A tryptophan on the C-terminal helix marked the binding site on this target, a glutamine amidotransferase domain-containing protein. Aromatic and aliphatic neighbours surrounded it, and nearby loops and strands added both hydrophobic and charged groups. Every structure and binding outcome described here was computed, and none was measured.

Target sequence: MLQIIDNGKGAEQIARLVRGQKVVVKPEKADMTSSAFILSDGDMKNQKHNEKIIKGTDKPLLAIGAASIFLVGAYGAKATKGKPEKQVRVKIDHPCSLTLDMKKMFVAFSNCDGVIDELPENFEVFASSKYPEIIGEVEKPFFGVHFNPEMGADGIKIIDNFVKFVEIWEKYHRGK

Starting minibinder, 73 residues: MKNIEIEVPIPIIVKGKEFIVVLILYNKEEKKFTILLLKKGGHGAVDVDEKELYTKSLLEAIIEKIKEKLDSN

Predicted starting complex, target first:
Amino acid sequence: MLQIIDNGKGAEQIARLVRGQKVVVKPEKADMTSSAFILSDGDMKNQKHNEKIIKGTDKPLLAIGAASIFLVGAYGAKATKGKPEKQVRVKIDHPCSLTLDMKKMFVAFSNCDGVIDELPENFEVFASSKYPEIIGEVEKPFFGVHFNPEMGADGIKIIDNFVKFVEIWEKYHRGK
Amino acid sequence: MKNIEIEVPIPIIVKGKEFIVVLILYNKEEKKFTILLLKKGGHGAVDVDEKELYTKSLLEAIIEKIKEKLDSN
Repeated sequence: MLQIIDNGKGAEQIARLVRGQKVVVKPEKADMTSSAFILSDGDMKNQKHNEKIIKGTDKPLLAIGAASIFLVGAYGAKATKGKPEKQVRVKIDHPCSLTLDMKKMFVAFSNCDGVIDELPENFEVFASSKYPEIIGEVEKPFFGVHFNPEMGADGIKIIDNFVKFVEIWEKYHRGK
Repeated sequence: MKNIEIEVPIPIIVKGKEFIVVLILYNKEEKKFTILLLKKGGHGAVDVDEKELYTKSLLEAIIEKIKEKLDSN
């Protein structure tokens, strides 16, 4: 069961884009037996609940917007305050599972006020603007997307690619 | 023209670390292969330009790209 963690922004839009079985829950109600997680954008007050989820699972996880900051925060990186542009041009710098069949450059939308600046060990940047936009912890199946894929035309590809990654992951990690 | 996608499980060992090649995509416009990898607990990916295959097999190129990533850390 894929679990969508509703941090306050975009969870319903994400749920409409996710094909197959899913459930939407609040961060304090997270079910840690889930086979995959999508952490929505939202309120920074949810940081501790989201970090508990991130630290408590080895299953595929996609952190969006504010949750991408929570992702790096779970590894000790400090959030940097900033006011990124609401419309941002993203360049794909390196290949990853999330960006299959996407254009090298695309326009995205972002609601998040913070920026990803410091990257912990084992994190890679796959796409960027002025700041990191798509990142991943490569020793776990964890991805962060600072912009809001659920708001843009290219967002369905990122969500579909994550779901495809979950299916591949489960196929090769069955019984883990 | 559409990109070509092949799902194959190819286990390999590079510098003592185990990887599984799980997906090979060819982007016709860029003339480039994108290879998705799984490793214990994690994931990865590499690109191979088509022109690299003038002198080596795709598998040899994948191994070389993985070595380069491991060495850059």

That tryptophan was W169. Binder L38 rested against it and target Y172, while binder P9 and V22 met the same helix. Binder H43, on strand 4, sat among target F126, V138, P141, F143 and F165 and hydrogen-bonded to the target backbone. Binder L25, L36, A45 and D47 covered the target loop from P95 to L100. Salt bridges joined binder E5, E7, K39 and K69 to target K164, K171, E139 and E124, respectively. Each mutant was compared with the baseline, the best design up to that point.

## Mutant 1: E5D and E7K

E5D with E7K left predicted affinity about the same, and the starting design remained the baseline. On binder strand 1, the shorter aspartate lost the salt bridge to target K164, and the charge reversal removed the one to K171. Binder K39 gained contact with target V138. The two bridges appeared dispensable, as ion pairs exposed to water often are.

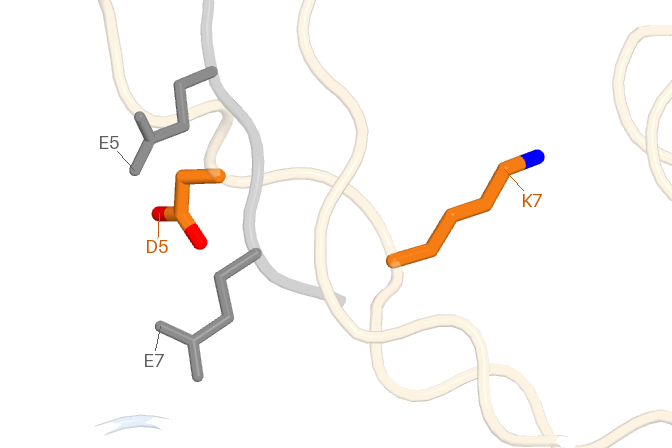
E7K and E5D, with the old binder laid onto the new pose, old side chains in gray and new in orange; target residues, otherwise blue, were too distant to draw. In every panel, a dashed line is a polar contact in that particular model; the text counts only contacts that most of the models share.

## Mutant 2: G41N and N73R

G41N and N73R together were predicted to improve binding, and both entered the baseline. Binder loop residue 41 kept its backbone hydrogen bond to target K140. At the binder's C terminus, where asparagine had no lasting partner, the long, positive arginine reached target E139. Binder K40 also gained a backbone hydrogen bond to target H173. Either new link could have contributed.

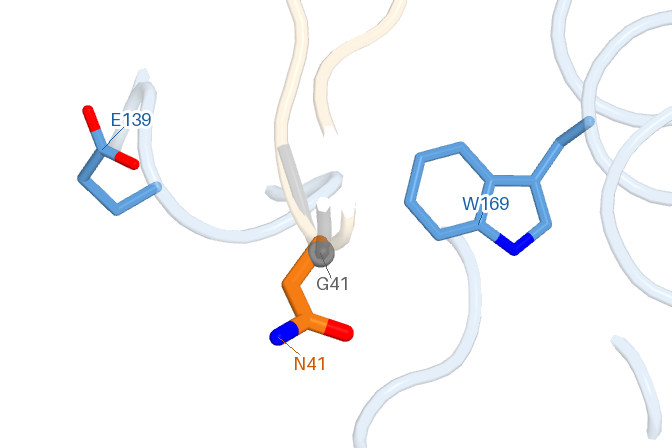
G41N, shown with target E139 and W169.

## Mutant 3: L23K and L38F

With L23K and L38F, predicted affinity was lower, so the baseline stood. On binder strand 3, F38 kept the leucine's contacts with target W169 and Y172 and added F165, I168 and H173. On strand 2, L23 had only grazed target L100 and K164, whereas K23 lay against I168. Binder E5 lost its bridge to target K164, and binder L36 left target S97. Placing a charge beside a hydrophobic surface may have outweighed the ring's wider contact.

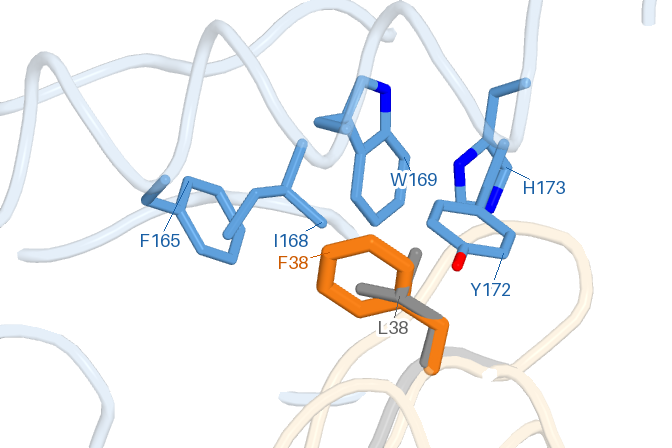
L38F, with target F165, I168, W169, Y172 and H173.

## Mutant 4: D47M and R73L

The pairing of D47M and R73L was expected to hurt binding severely. Binder D47, on strand 4, had rested on target P95, and binder R73 had paired with target E139. The mutant could not be placed reliably on the target, leaving its contacts unknown. Both edits exchanged a charge for a hydrophobic group, and their effects could not be separated.

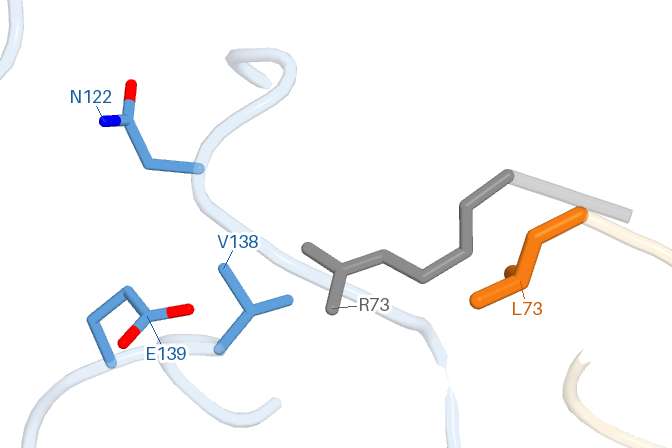
R73L, with target N122, V138 and E139.

## Mutant 5: E7A and G42L

E7A and G42L gave far lower predicted affinity, with no dependable bound arrangement. Alanine could not retain the bridge to target K171, but mutant 1 had tolerated that loss. Suspicion therefore fell on binder G42, a loop residue that had skimmed target V138, E139, K140 and W169. Leucine may have lacked room there, or disfavored a backbone turn available to glycine.

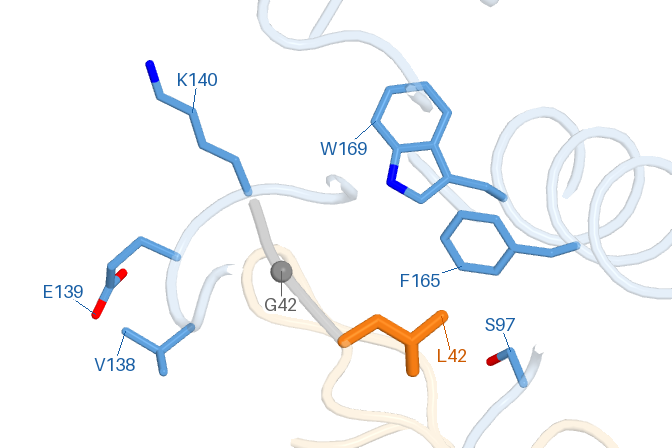
G42L, with target S97, V138, E139, K140, F165 and W169.

## Mutant 6: P9F and H43I

Combining P9F with H43I was predicted to impair binding greatly, and the binder's position became uncertain. Binder P9, on strand 1, had leaned on target Y172. Binder H43 had occupied a largely hydrophobic pocket while hydrogen-bonding to the backbone of target E137. Isoleucine offered neither a flat ring nor a polar side chain, a plausible cause, although the bulkier residue 9 could also have interfered.

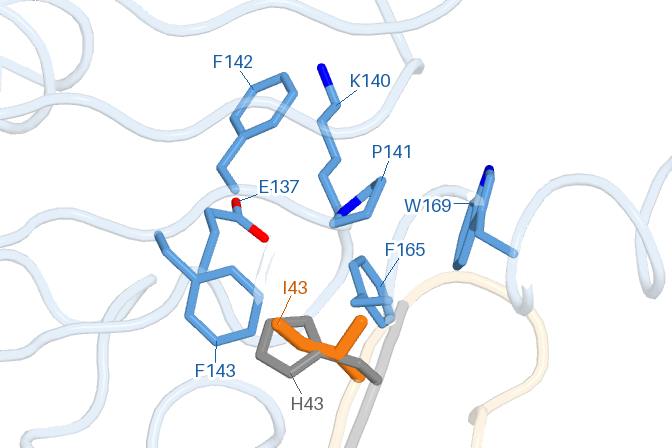
H43I, with target E137, K140, P141, F142, F143, F165 and W169.

## Mutant 7: E30N and A45L

After E30N and A45L, predicted affinity was much lower, and no trustworthy complex emerged. Binder E30, in a loop, had made only glancing contact with target K104, while A45 on strand 4 had sat directly against target P95. Crowding by the larger leucine seemed the likelier explanation, but that edit was not tested alone.

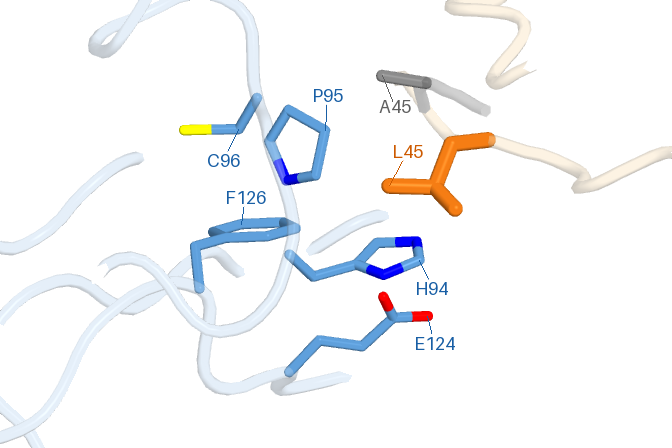
A45L, with target H94, P95, C96, E124 and F126.

## Mutant 8: L38Q and K39V

L38Q and K39V were expected to hurt badly. Binder Q38 still touched target W169 but exchanged Y172 for H173. In the adjoining binder loop, valine gave up the lysine's salt bridge to target E139 and found no steady replacement. Binder H43 also lost contact with target P141. A polar amide probably suited the aromatic patch poorly, and the missing charge may have added to the cost.

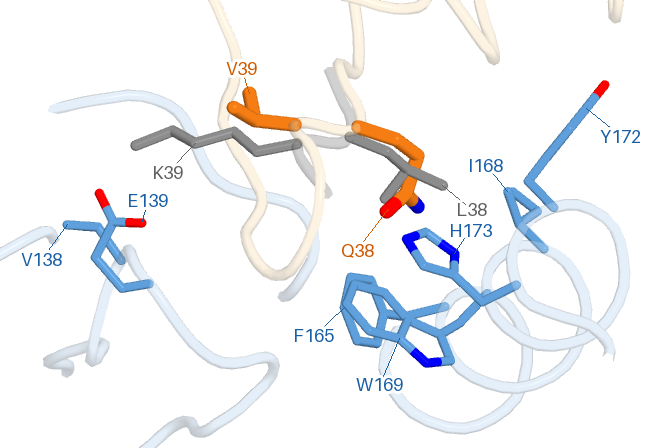
L38Q and K39V, with target V138, E139, F165, I168, W169, Y172 and H173.

## Mutant 9: T34D and R73Y

The mutant carrying T34D and R73Y had far lower predicted affinity, and the binder shifted on the target. Strand 3 residue T34 had brushed target P95 and L100, whereas D34 pressed against L100 and hydrogen-bonded to the D101 backbone. Binder Y73 lost the bridge to target E139.

Binder L23, G42 and E50 gained contacts with target I168, H173 and P95, respectively, while binder K40, N41 and H43 lost theirs with H173, K140 and F126. The new contacts apparently did not compensate for disturbing this loop and the histidine beside it.

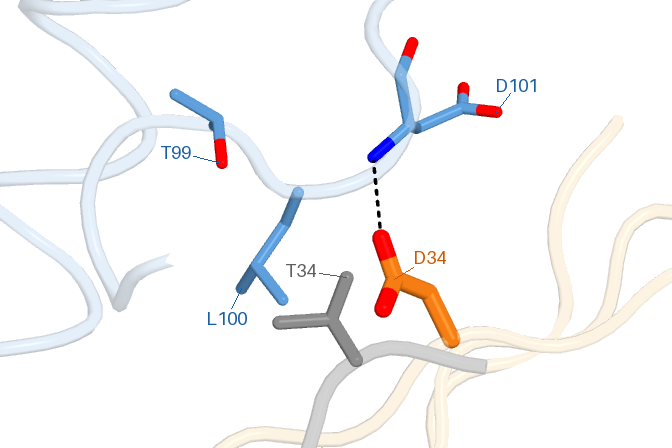
T34D, with the old binder laid onto the new pose, beside target T99, L100 and D101.

## Mutant 10: L23Y and G42S

L23Y plus G42S was predicted to impair binding sharply, leaving no reliable model of the complex. Both original binder residues had made only faint contact, L23 near target L100 and K164, and G42 near the V138 to K140 loop and W169. Together with mutant 5, this suggested that position 42 might not accept even a small side chain, though the bulky tyrosine could equally have been responsible.

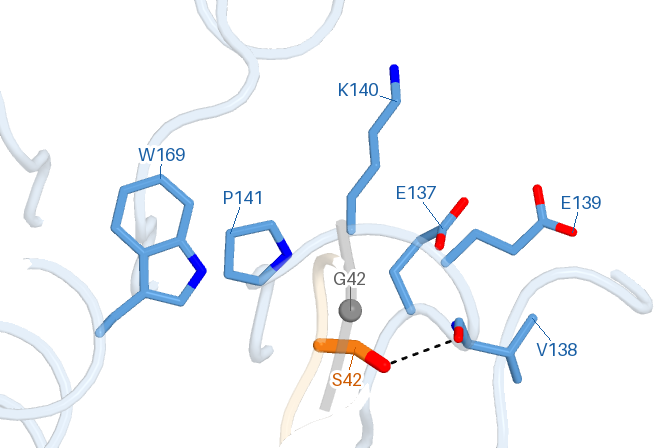
G42S, with target E137, V138, E139, K140, P141 and W169.

## Mutant 11: L25F and L38F

With L25F and L38F, predicted affinity was higher, and both edits were carried forward. On binder strand 2, F25 kept contact with target L100 and extended to D101. Binder F38 again spread beyond target W169 and Y172 to F165, I168 and H173. Binder T34 settled against target L100, while R73 lost its bridge to target E139.

The larger rings probably covered the hydrophobic surface more fully. Since mutant 3 also contained L38F, the opposite outcomes pointed to the partner edits: L23K was harmful, L25F was helpful, or both.

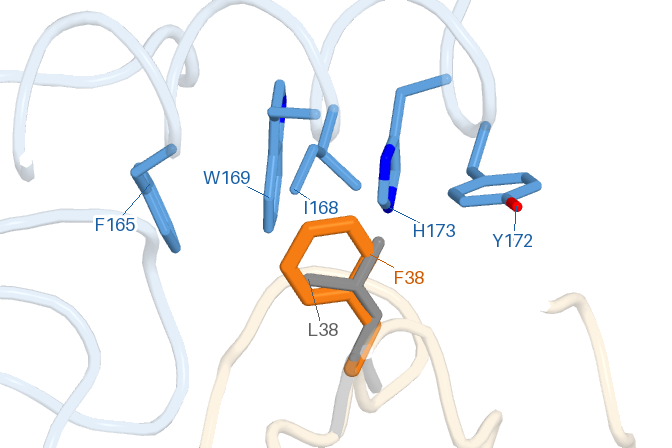
L38F, shown beside target F165, I168, W169, Y172 and H173.

## Mutant 12: L36M and F38Y

L36M and F38Y were expected to hurt binding and were not kept. On binder strand 3, M36 retained target S97 and added L100. Binder Y38 preserved the phenylalanine's contacts and hydrogen-bonded to the backbone of target F165 and W169. These gains did not explain the decline. One possibility was that removing the hydroxyl from water cost more than its new bonds repaid.

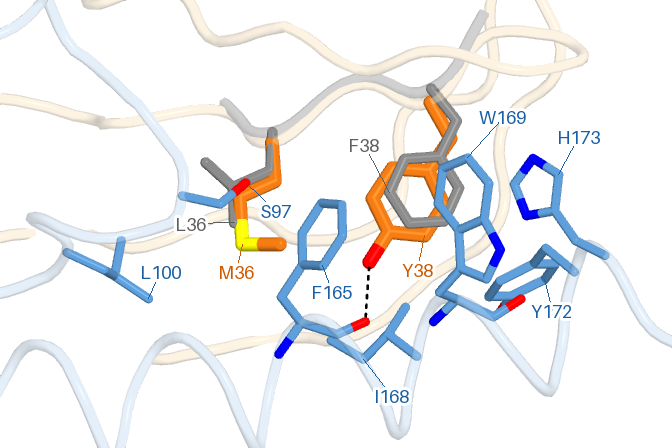
F38Y and L36M, with target S97, L100, F165, I168, W169, Y172 and H173.

## Mutant 13: L36I and N41H

L36I and N41H made no appreciable difference to predicted affinity, so the baseline stayed. Binder I36 touched target L100 as well as S97. Binder H41 lost the backbone hydrogen bond to target K140 and lay only loosely near that loop and W169, while binder K39 gained packing against target E139. Either both edits were tolerated or their effects offset each other.

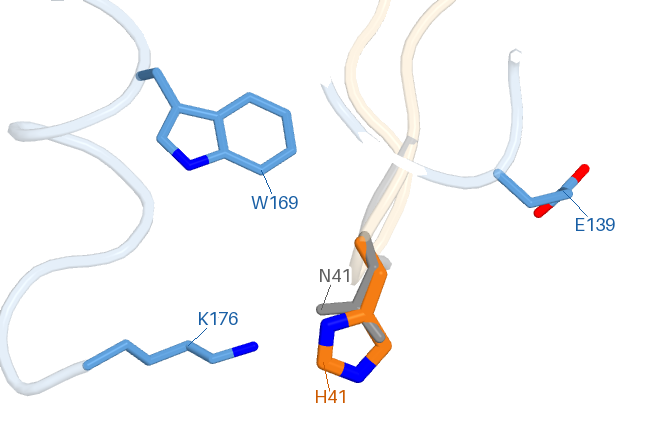
N41H, with target E139, W169 and K176.

## Mutant 14: P9V and F38L

P9V with F38L was predicted to impair binding heavily. Binder V9 still met target Y172, but the return to leucine at 38 gave up target F165 and I168. Binder K39 lost its bridge to target E139, and H43 lost both packing and a backbone hydrogen bond with target V138. The ring at 38 may have helped seat this whole binder segment, although replacing proline could also have mattered.

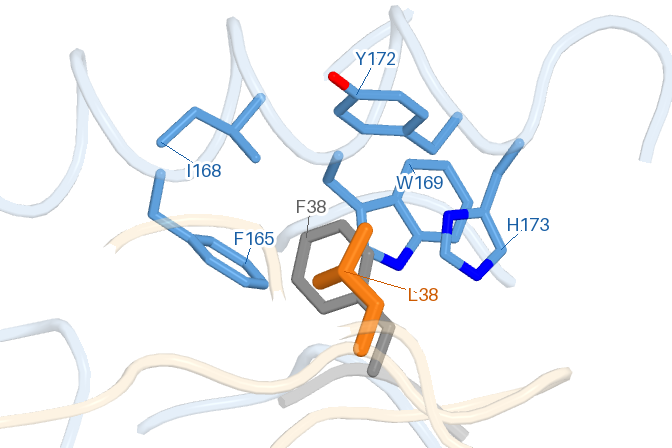
F38L, with target F165, I168, W169, Y172 and H173.

## Mutant 15: E5T and H43L

For E5T and H43L, predicted affinity was far lower, and the binder had no credible placement. Losing the bridge from binder E5 to target K164 had been tolerated in mutant 1, making H43L the stronger suspect. Like isoleucine, leucine could offer hydrophobic surface to the pocket but no side-chain hydrogen bonds to the backbone of target E137 and K140.

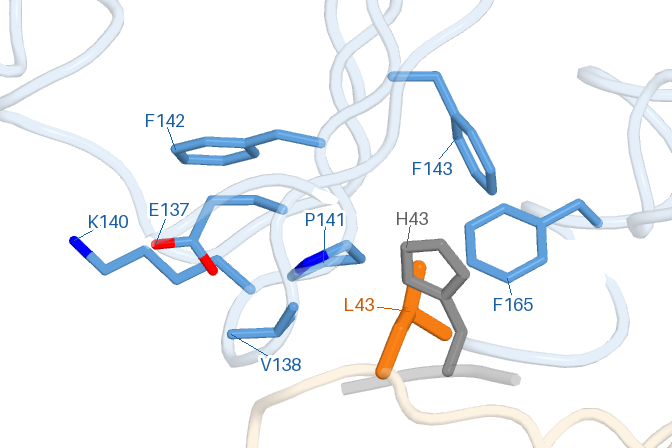
H43L, with target E137, V138, K140, P141, F142, F143 and F165.

## Mutant 16: F38A and V46I

F38A and V46I were expected to hurt binding greatly. Of the ring's partners on the target helix, binder A38 retained only Y172. On strand 4, I46 remained at the fringe of target P95, as valine had been. Binder K39, N41 and H43 lost their respective links to target E139, K140 and F126. As in mutant 14, shrinking residue 38 seemed to loosen the segment that followed it.

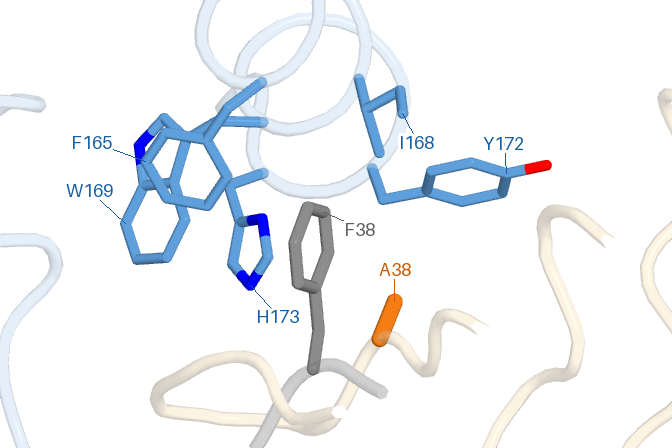
F38A, with target F165, I168, W169, Y172 and H173.

## Mutant 17: I20L and L36V

I20L and L36V were predicted to leave binding essentially unchanged, and neither was adopted. On binder strand 2, L20 reached target Y172, where isoleucine had made no consistent contact. Binder V36 traded target S97 for L100. Binder E5 gained packing against target K164, and E7 a hydrogen bond to target Y172. The extra contacts brought no evident benefit.

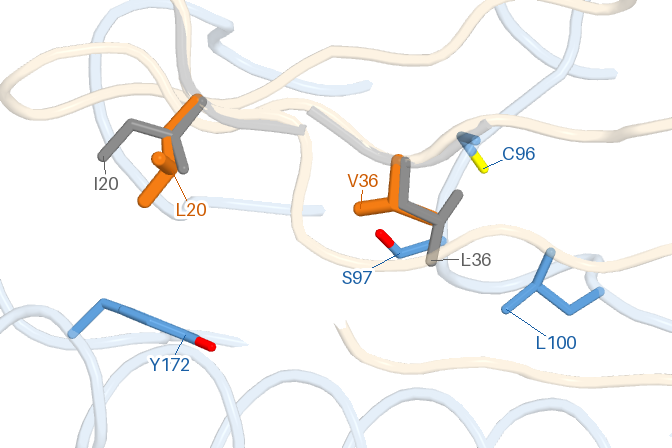
L36V and I20L, with target C96, S97, L100 and Y172.

## The resulting design

The best design was mutant 11, which carried L25F, L38F, G41N and N73R. Its predicted affinity was far higher than that of the starting design, and its interface was modelled with confidence.

Final sequence: MKNIEIEVPIPIIVKGKEFIVVLIFYNKEEKKFTILLFKKNGHGAVDVDEKELYTKSLLEAIIEKIKEKLDSR

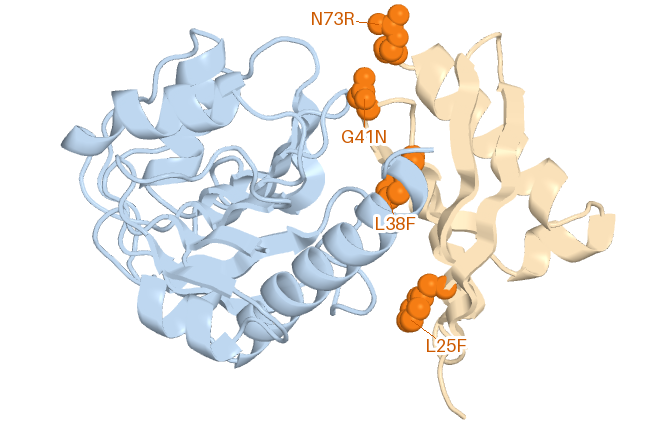
The whole final complex, with the target pale blue, the binder pale orange and side chains that differed from the start as orange spheres.

Because edits always came in pairs, preferences at single positions remained inferences. The predictions favored a binder anchored at positions 38 and 43. Phenylalanine at 38 spanned target F165, I168, W169, Y172 and H173, and mutants that made this residue smaller or more polar fared worse. Histidine at 43 combined ring packing against target F126, V138, F143 and F165 with hydrogen bonds to the target backbone, which aliphatic side chains could not supply.

Around these anchors, the predictions favored binder phenylalanine at 25 over target L100, lysine at 39 facing target E139, glycine at 42, and a small alanine at 45 against target P95. Binder R73 was worth retaining, since both mutants that replaced it fared far worse, although its salt bridge was absent from the final model. The binder's strand 1 salt bridges, position 41 and the choice of branched aliphatic residue at 36 appeared more forgiving.

The changes to avoid, as modelled, were charge or extra bulk at binder position 23, larger side chains at 42 and 45, a hydroxyl on the ring at 38, and above all the loss of either anchoring ring.